Biochemist: The target is the nickel-type superoxide dismutase maturation protease of a Candidatus Saccharibacteria bacterium, possibly just one domain: MKKMLYIRRVVGKSMWPILDPEQVVLVMRKRRYREEDVVVILHDGKEKIKRIREEHRGRFDMRGDNPARSTDSRHFGLIEKSDIIGKVIWPRV

The starting antibody Fv is: VH: QVQLQQSGGGLVQPGGSMKIFCAASGFISPFLLMDWVRQSPEKGLEWVAEIANTNNKIETYYAESVKGRFTITRDDSKSRMSLQMNSLRAEDTGIYYCSGWLPKREYWGQGTTVTVSS VL: DIQLTQTPLSLPVSLGDQASISCRSSQSVQNDNGYEYLHWYLQKPGQSPKLLIYKASNRASGVPDRFSGSGSGTDFTLKISSVEAEDLGVYFCSQDKNGITFGGGTKLEIK

Backbone model:
Amino acid sequence: MKKMLYIRRVVGKSMWPILDPEQVVLVMRKRRYREEDVVVILHDGKEKIKRIREEHRGRFDMRGDNPARSTDSRHFGLIEKSDIIGKVIWPRV
Amino acid sequence: QVQLQQSGGGLVQPGGSMKIFCAASGFISPFLLMDWVRQSPEKGLEWVAEIANTNNKIETYYAESVKGRFTITRDDSKSRMSLQMNSLRAEDTGIYYCSGWLPKREYWGQGTTVTVSS
Amino acid sequence: DIQLTQTPLSLPVSLGDQASISCRSSQSVQNDNGYEYLHWYLQKPGQSPKLLIYKASNRASGVPDRFSGSGSGTDFTLKISSVEAEDLGVYFCSQDKNGITFGGGTKLEIK
Repeated sequence: MKKMLYIRRVVGKSMWPILDPEQVVLVMRKRRYREEDVVVILHDGKEKIKRIREEHRGRFDMRGDNPARSTDSRHFGLIEKSDIIGKVIWPRV
Repeated sequence: QVQLQQSGGGLVQPGGSMKIFCAASGFISPFLLMDWVRQSPEKGLEWVAEIANTNNKIETYYAESVKGRFTITRDDSKSRMSLQMNSLRAEDTGIYYCSGWLPKREYWGQGTTVTVSS
Repeated sequence: DIQLTQTPLSLPVSLGDQASISCRSSQSVQNDNGYEYLHWYLQKPGQSPKLLIYKASNRASGVPDRFSGSGSGTDFTLKISSVEAEDLGVYFCSQDKNGITFGGGTKLEIK
């Protein structure tokens, strides 16, 4: 029932310079997510784009590639798989 | 520099209570997950309890052998974790270590001895 | 509970030797995301355990590259390519795929 493929536009600088603000990305929902995947998560009712730095005991430490501009797991803790919307599959990151 | 410093411990009679502490210093951010692990000659290393921050919620988990008797808590404003141990038994005797997890790293305190004996 | 069996219990070596320590689990430690939840620790005399290898094969930060881990499913190995004096102590494997358990330890000591 849920979509498998999404188009999204990058907001903010948390993944800069790997992803630029306003850049378009393709996002695909996966059964499994790996460390170093760039993913879109749902947190506090907002979509955020982060990199999985480590999967720990079934939960994910999420980090922006630009730490000074990122609100991530350093601030809100680990993220469960059910809160991952999908993996960025284009561009290659 | 960066360390986990433990305090508390000592001798207690069966059925008694004790609280042990673990304080972090030199860290820029709080640990996302912390554990208590104990060590005895008879059982080796044995996990006791976990406390974690998941999606802005503090979650706690306990080994079956301590559930209902032990309570783990954390106070991130003081960079401190504690373990309240009630209804202590002889088999709770051991060296108690705290540990804190950050990605690709794990830090351990120096250990504190808890002895439960008449 | 997933039980971990380490072999050998004691491993006498000379400095510079290669060392190999085995850990076998009673059931798979692979999680739903395909990670092997098997970790290795070193406990030096009078000290707390220190993480060496996480998720079977990843060196923890600051761990020398003479340490390597391998294996999958139920059979895992820690190797030290050239033993140094600072490597002496007791090595433990652990798993946290289902509950959290530790192996009984392997003492690495000088012949």

Where do they meet?

Structural biologist: At a highly charged patch centred on the target's Glu54, Glu55, His56 and Arg57, flanked by Glu35, Arg59 and Leu78. Numbering is sequential along each chain; binder residues carry VH or VL, and all others are the target's. Every structure and change in binding here is computed, not measured.

Biochemist: True or false: VL Asn33→Ser, in CDR-L1, would cost predicted binding.

Structural biologist: False; it is predicted to hold. The shorter serine gives up hydrogen bonds to Glu55, Lys81 and Arg34, so these seem dispensable. The starting design remains our template, the best so far.

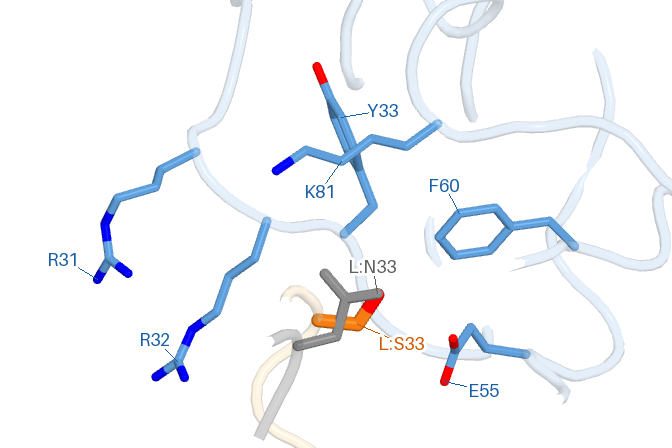
VL Asn33→Ser near Glu55 and Lys81, with the old side chain gray, the new one orange and target residues blue. Each close-up shows one of several predicted models, with close polar atoms joined by dashes; only those that persist from model to model count as bonds in the text.

Biochemist: Is VL Lys55→His, in CDR-L2, likely to gain or lose affinity?

Structural biologist: It is predicted to lose a great deal. Lysine forms salt bridges with Glu35, Glu54 and Glu55, whereas histidine only grazes Glu55. It is probably too short and too weakly charged for this acidic cluster.

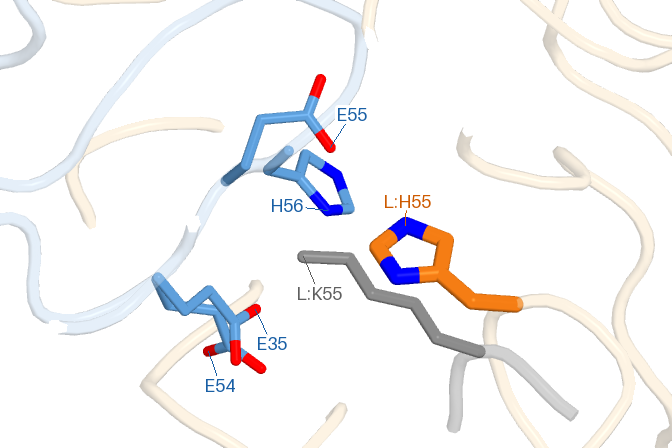
VL Lys55→His with Glu35, Glu54 and Glu55.

Biochemist: What consequence does VL Lys55→Arg have?

Structural biologist: Essentially none is predicted, so lysine stays. Arginine keeps the Glu35 salt bridge and the hydrogen bond to the Glu55 backbone. A long, positive side chain seems to be what matters.

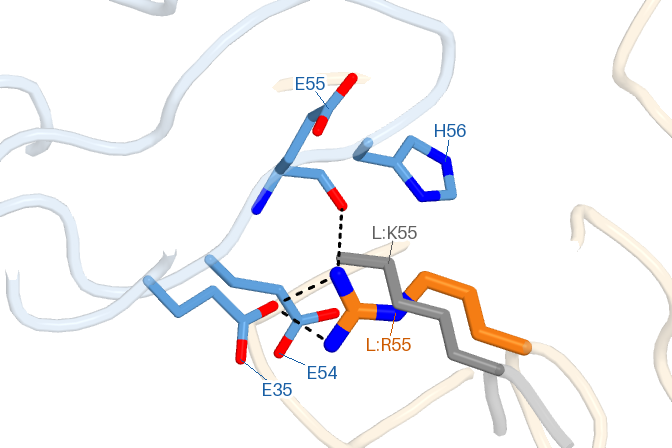
VL Lys55→Arg with Glu35, Glu54 and Glu55.

Biochemist: Does VH Lys104→His with VL Gln30→Glu reduce affinity?

Structural biologist: No, predicted affinity rises, and both enter the template. In CDR-H3, histidine keeps lysine's backbone hydrogen bond to Glu54, rests against that residue and bonds to the Arg53 backbone. The glutamate brushes Arg32, where glutamine had no steady contact. Either mutation could be responsible.

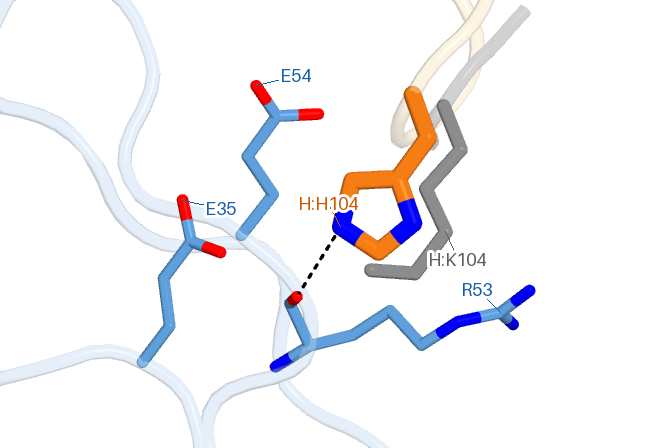
VH Lys104→His with Glu35, Arg53 and Glu54.

Biochemist: Is VH Leu33→Lys with VH Trp101→Tyr worth synthesizing for tighter binding?

Structural biologist: No, it is predicted to be far worse, with no reliable bound arrangement. The leucine lay against His56 and Arg57; the tryptophan covered Glu54, His56, Asp61 and Leu78. Lysine might be repelled by Arg57, but this trial cannot separate the mutations.

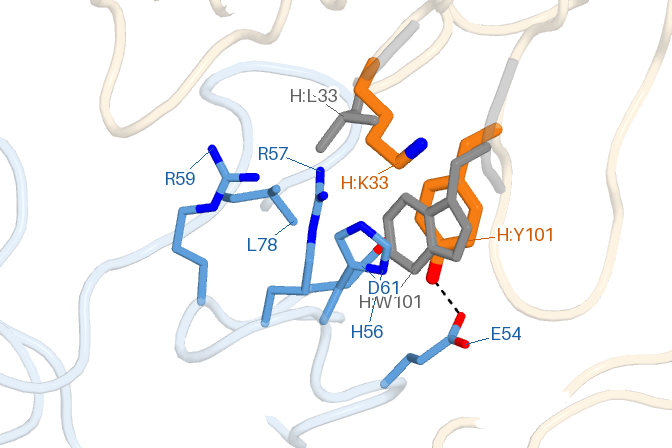
VH Leu33→Lys and VH Trp101→Tyr around His56, Arg57 and Leu78.

Biochemist: True or false: VH Trp101→Phe with VL Asp32→Thr would cost binding.

Structural biologist: False; predicted binding is retained, and the template stands. Phenylalanine touches only His56 and cannot make tryptophan's hydrogen bond to it. Threonine keeps aspartate's bond to Arg32, which uses the binder's backbone.

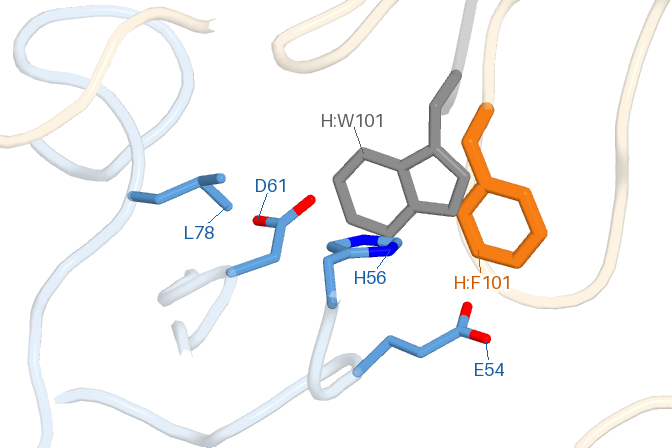
VH Trp101→Phe with Glu54, His56, Asp61 and Leu78.

Biochemist: Would VH Trp101→Leu alone gain or lose affinity?

Structural biologist: Neither is expected, so tryptophan stays. Leucine merely skims His56 and Arg57, so the large ring appears unnecessary. That casts suspicion on VH Leu33→Lys in the earlier pair, without clearing the tyrosine.

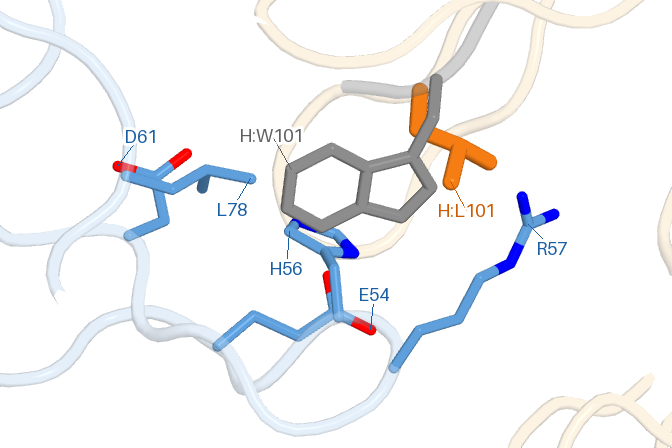
VH Trp101→Leu with His56, Arg57 and Leu78.

Biochemist: What does VL Asp96→Gly, in CDR-L3, do to binding?

Structural biologist: It is predicted to change little, and is not kept. A salt bridge to Arg57 disappears, but VH Asp35 and VH Glu50 still pair with that arginine. A new bridge from VL Glu30 to Arg32 may also compensate.

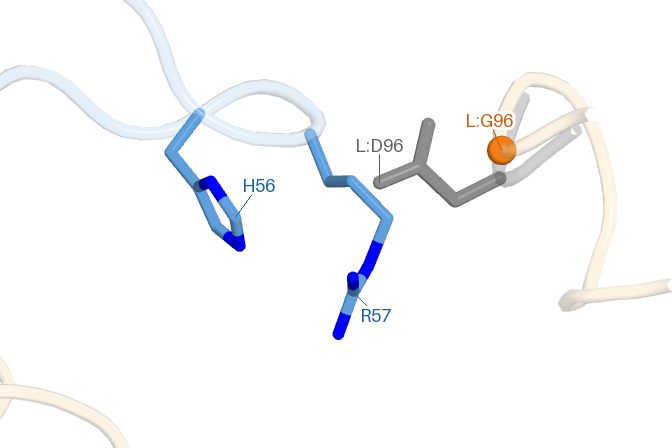
VL Asp96→Gly beside His56 and Arg57.

Biochemist: Does VH Leu102→Phe with VL Tyr37→Phe reduce affinity?

Structural biologist: No, the prediction stays level, as does the template. VH position 102 hardly engages the target with either residue. Without its hydroxyl, the VL ring still leans on Glu55 but loses hydrogen bonds to it and to the Arg57 and Gly58 backbone, apparently at little cost.

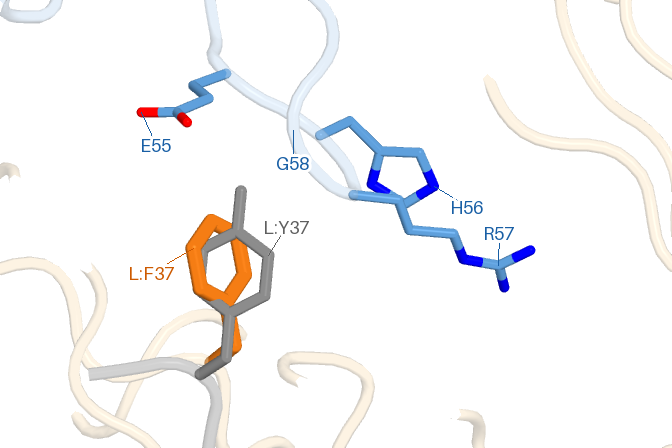
VL Tyr37→Phe with Glu55, Arg57 and Gly58.

Biochemist: Is VH Thr54→Ile, in CDR-H2, worth making?

Structural biologist: Yes, it is predicted to bind more tightly, and it becomes the template. Isoleucine trades threonine's hydrogen bond to Arg59 for nonpolar contact, while still touching Glu80. Arg59 exchanges its salt bridges with VH Glu50 and VH Glu59 for a hydrogen bond with VH Tyr61, and VH Glu59 no longer crowds the like-charged Glu80. Better packing or less repulsion could explain the gain.

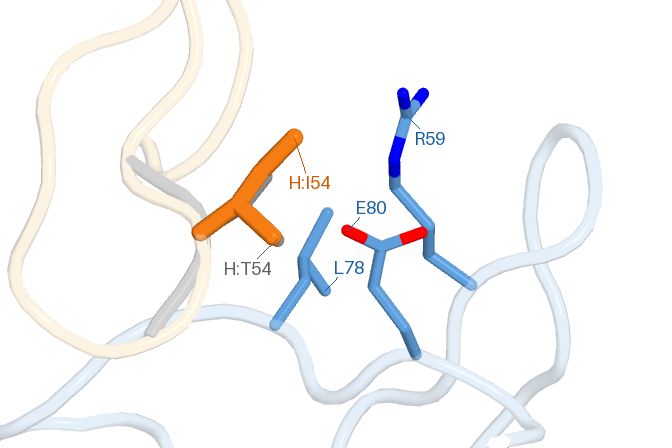
VH Thr54→Ile with Arg59, Leu78 and Glu80.

Biochemist: True or false: VH Asp35→Pro with VL Tyr54→Gly would cost binding.

Structural biologist: True, the predicted loss is large. Proline removes a salt bridge to Arg57, glycine removes a light touch on Glu54, and VL Lys55 loses its Glu54 bridge. Either could also disturb the antibody's own structure, so the blame is unresolved.

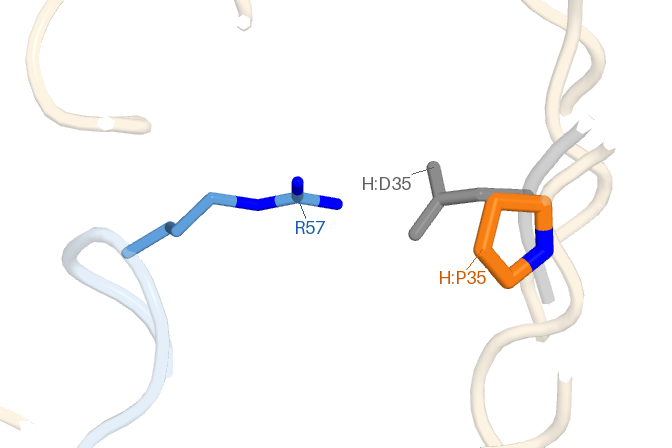
VH Asp35→Pro beside Arg57.

Biochemist: Is VH Leu33→Ser, in CDR-H1, likely to gain or lose affinity?

Structural biologist: A gain is predicted, and it joins the template. Leucine rested on Arg57; serine instead hydrogen-bonds to His56, while VH Glu50 settles against Arg57. A small polar residue seems to suit this spot better than leucine or, possibly, lysine.

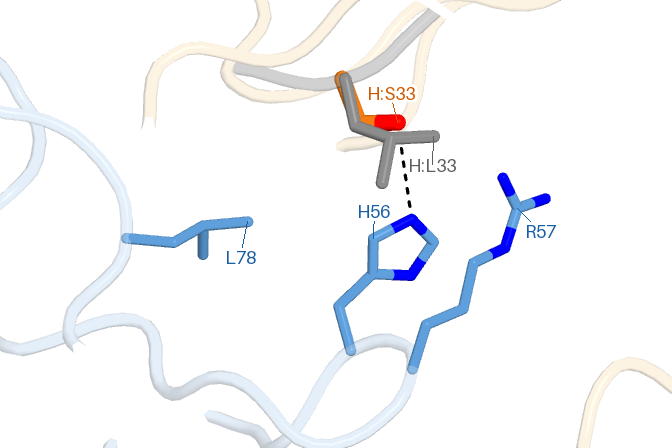
VH Leu33→Ser with His56, Arg57 and Leu78.

Biochemist: What follows from VH Glu50→Val with VL Tyr54→Arg?

Structural biologist: No real predicted change, so neither is kept. Valine forfeits a salt bridge to Arg57, while arginine adds bridges to Glu35 and Glu54, where tyrosine only lay against Glu54. The effects may cancel.

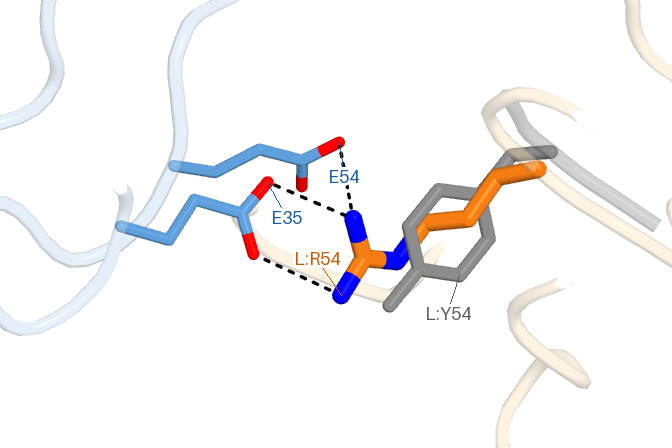
VL Tyr54→Arg with Glu35 and Glu54.

Biochemist: Does VL Tyr35→Phe with VL Asp96→Glu reduce affinity?

Structural biologist: No, it is expected to hold, leaving the template unchanged. Phenylalanine stays against Glu55 but loses the Arg34 contact and the hydrogen bond to the Glu35 backbone. Glutamate preserves the Arg57 salt bridge.

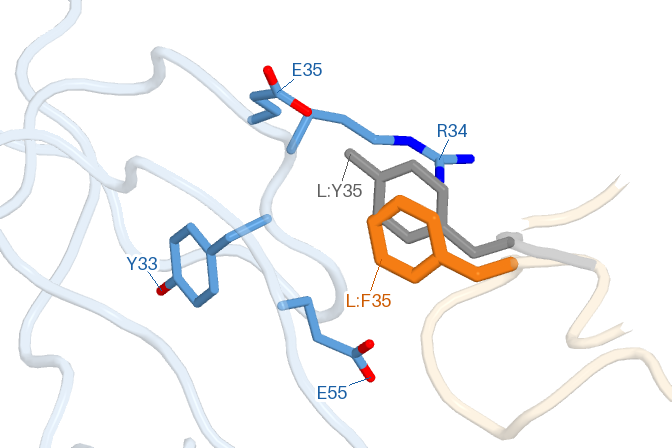
VL Tyr35→Phe with Arg34, Glu35 and Glu55.

Biochemist: Is VH His104→Lys with VL Ile100→Gln worth synthesizing?

Structural biologist: Probably not; predicted binding looks unchanged. Lysine loses the bond to the Arg53 backbone but turns histidine's hydrogen bond with Glu35 into a salt bridge. Glutamine, like isoleucine, scarcely reaches Arg57. So histidine may not be essential to the earlier gain.

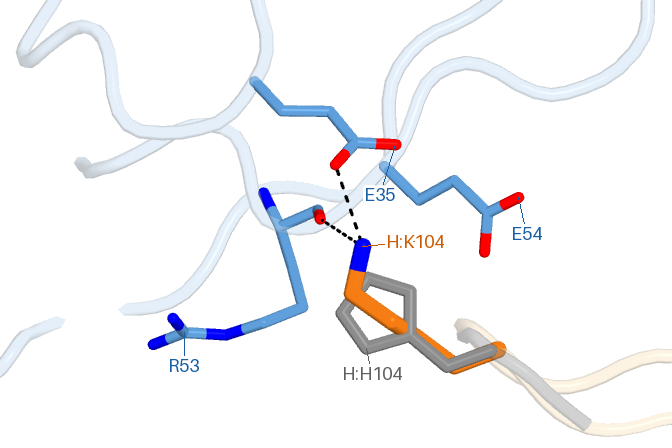
VH His104→Lys with Glu35, Arg53 and Glu54.

Biochemist: Which design is best overall?

Structural biologist: The one carrying VH Leu33→Ser, VH Thr54→Ile, VH Lys104→His and VL Gln30→Glu. It is predicted to bind far better than the start, with a confidently modelled interface: VH: QVQLQQSGGGLVQPGGSMKIFCAASGFISPFLSMDWVRQSPEKGLEWVAEIANINNKIETYYAESVKGRFTITRDDSKSRMSLQMNSLRAEDTGIYYCSGWLPHREYWGQGTTVTVSS VL: DIQLTQTPLSLPVSLGDQASISCRSSQSVENDNGYEYLHWYLQKPGQSPKLLIYKASNRASGVPDRFSGSGSGTDFTLKISSVEAEDLGVYFCSQDKNGITFGGGTKLEIK

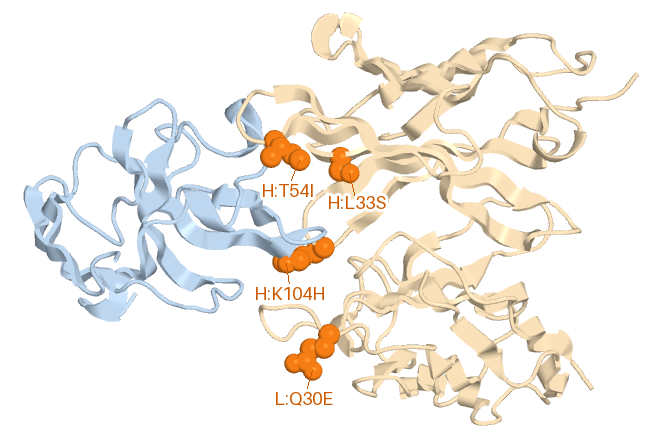
The final complex, with the target pale blue, the binder pale orange and side chains that differ from the start as orange spheres.

Biochemist: What does this target want from a binder?

Structural biologist: The predictions favor a long, positive side chain at VL 55, facing Glu35, Glu54 and Glu55. Acidic residues surround Arg57; VL Asp96 can be spared, and perhaps VH Glu50, but VH Asp35 is safest kept. They also favor small, polar serine at VH 33 beside His56, and nonpolar isoleucine at VH 54 against Arg59, Leu78 and Glu80, next to CDR-H2's backbone bonds with Phe76 and Leu78. VH His104 and VL Glu30 earn their place only as a pair. VH 101, VL 33 and the tyrosine hydroxyls at VL 35 and 37 tolerate some trimming.

Avoid histidine at VL 55, and the combinations VH Lys33 with VH Tyr101 and VH Pro35 with VL Gly54, all predicted to weaken binding sharply.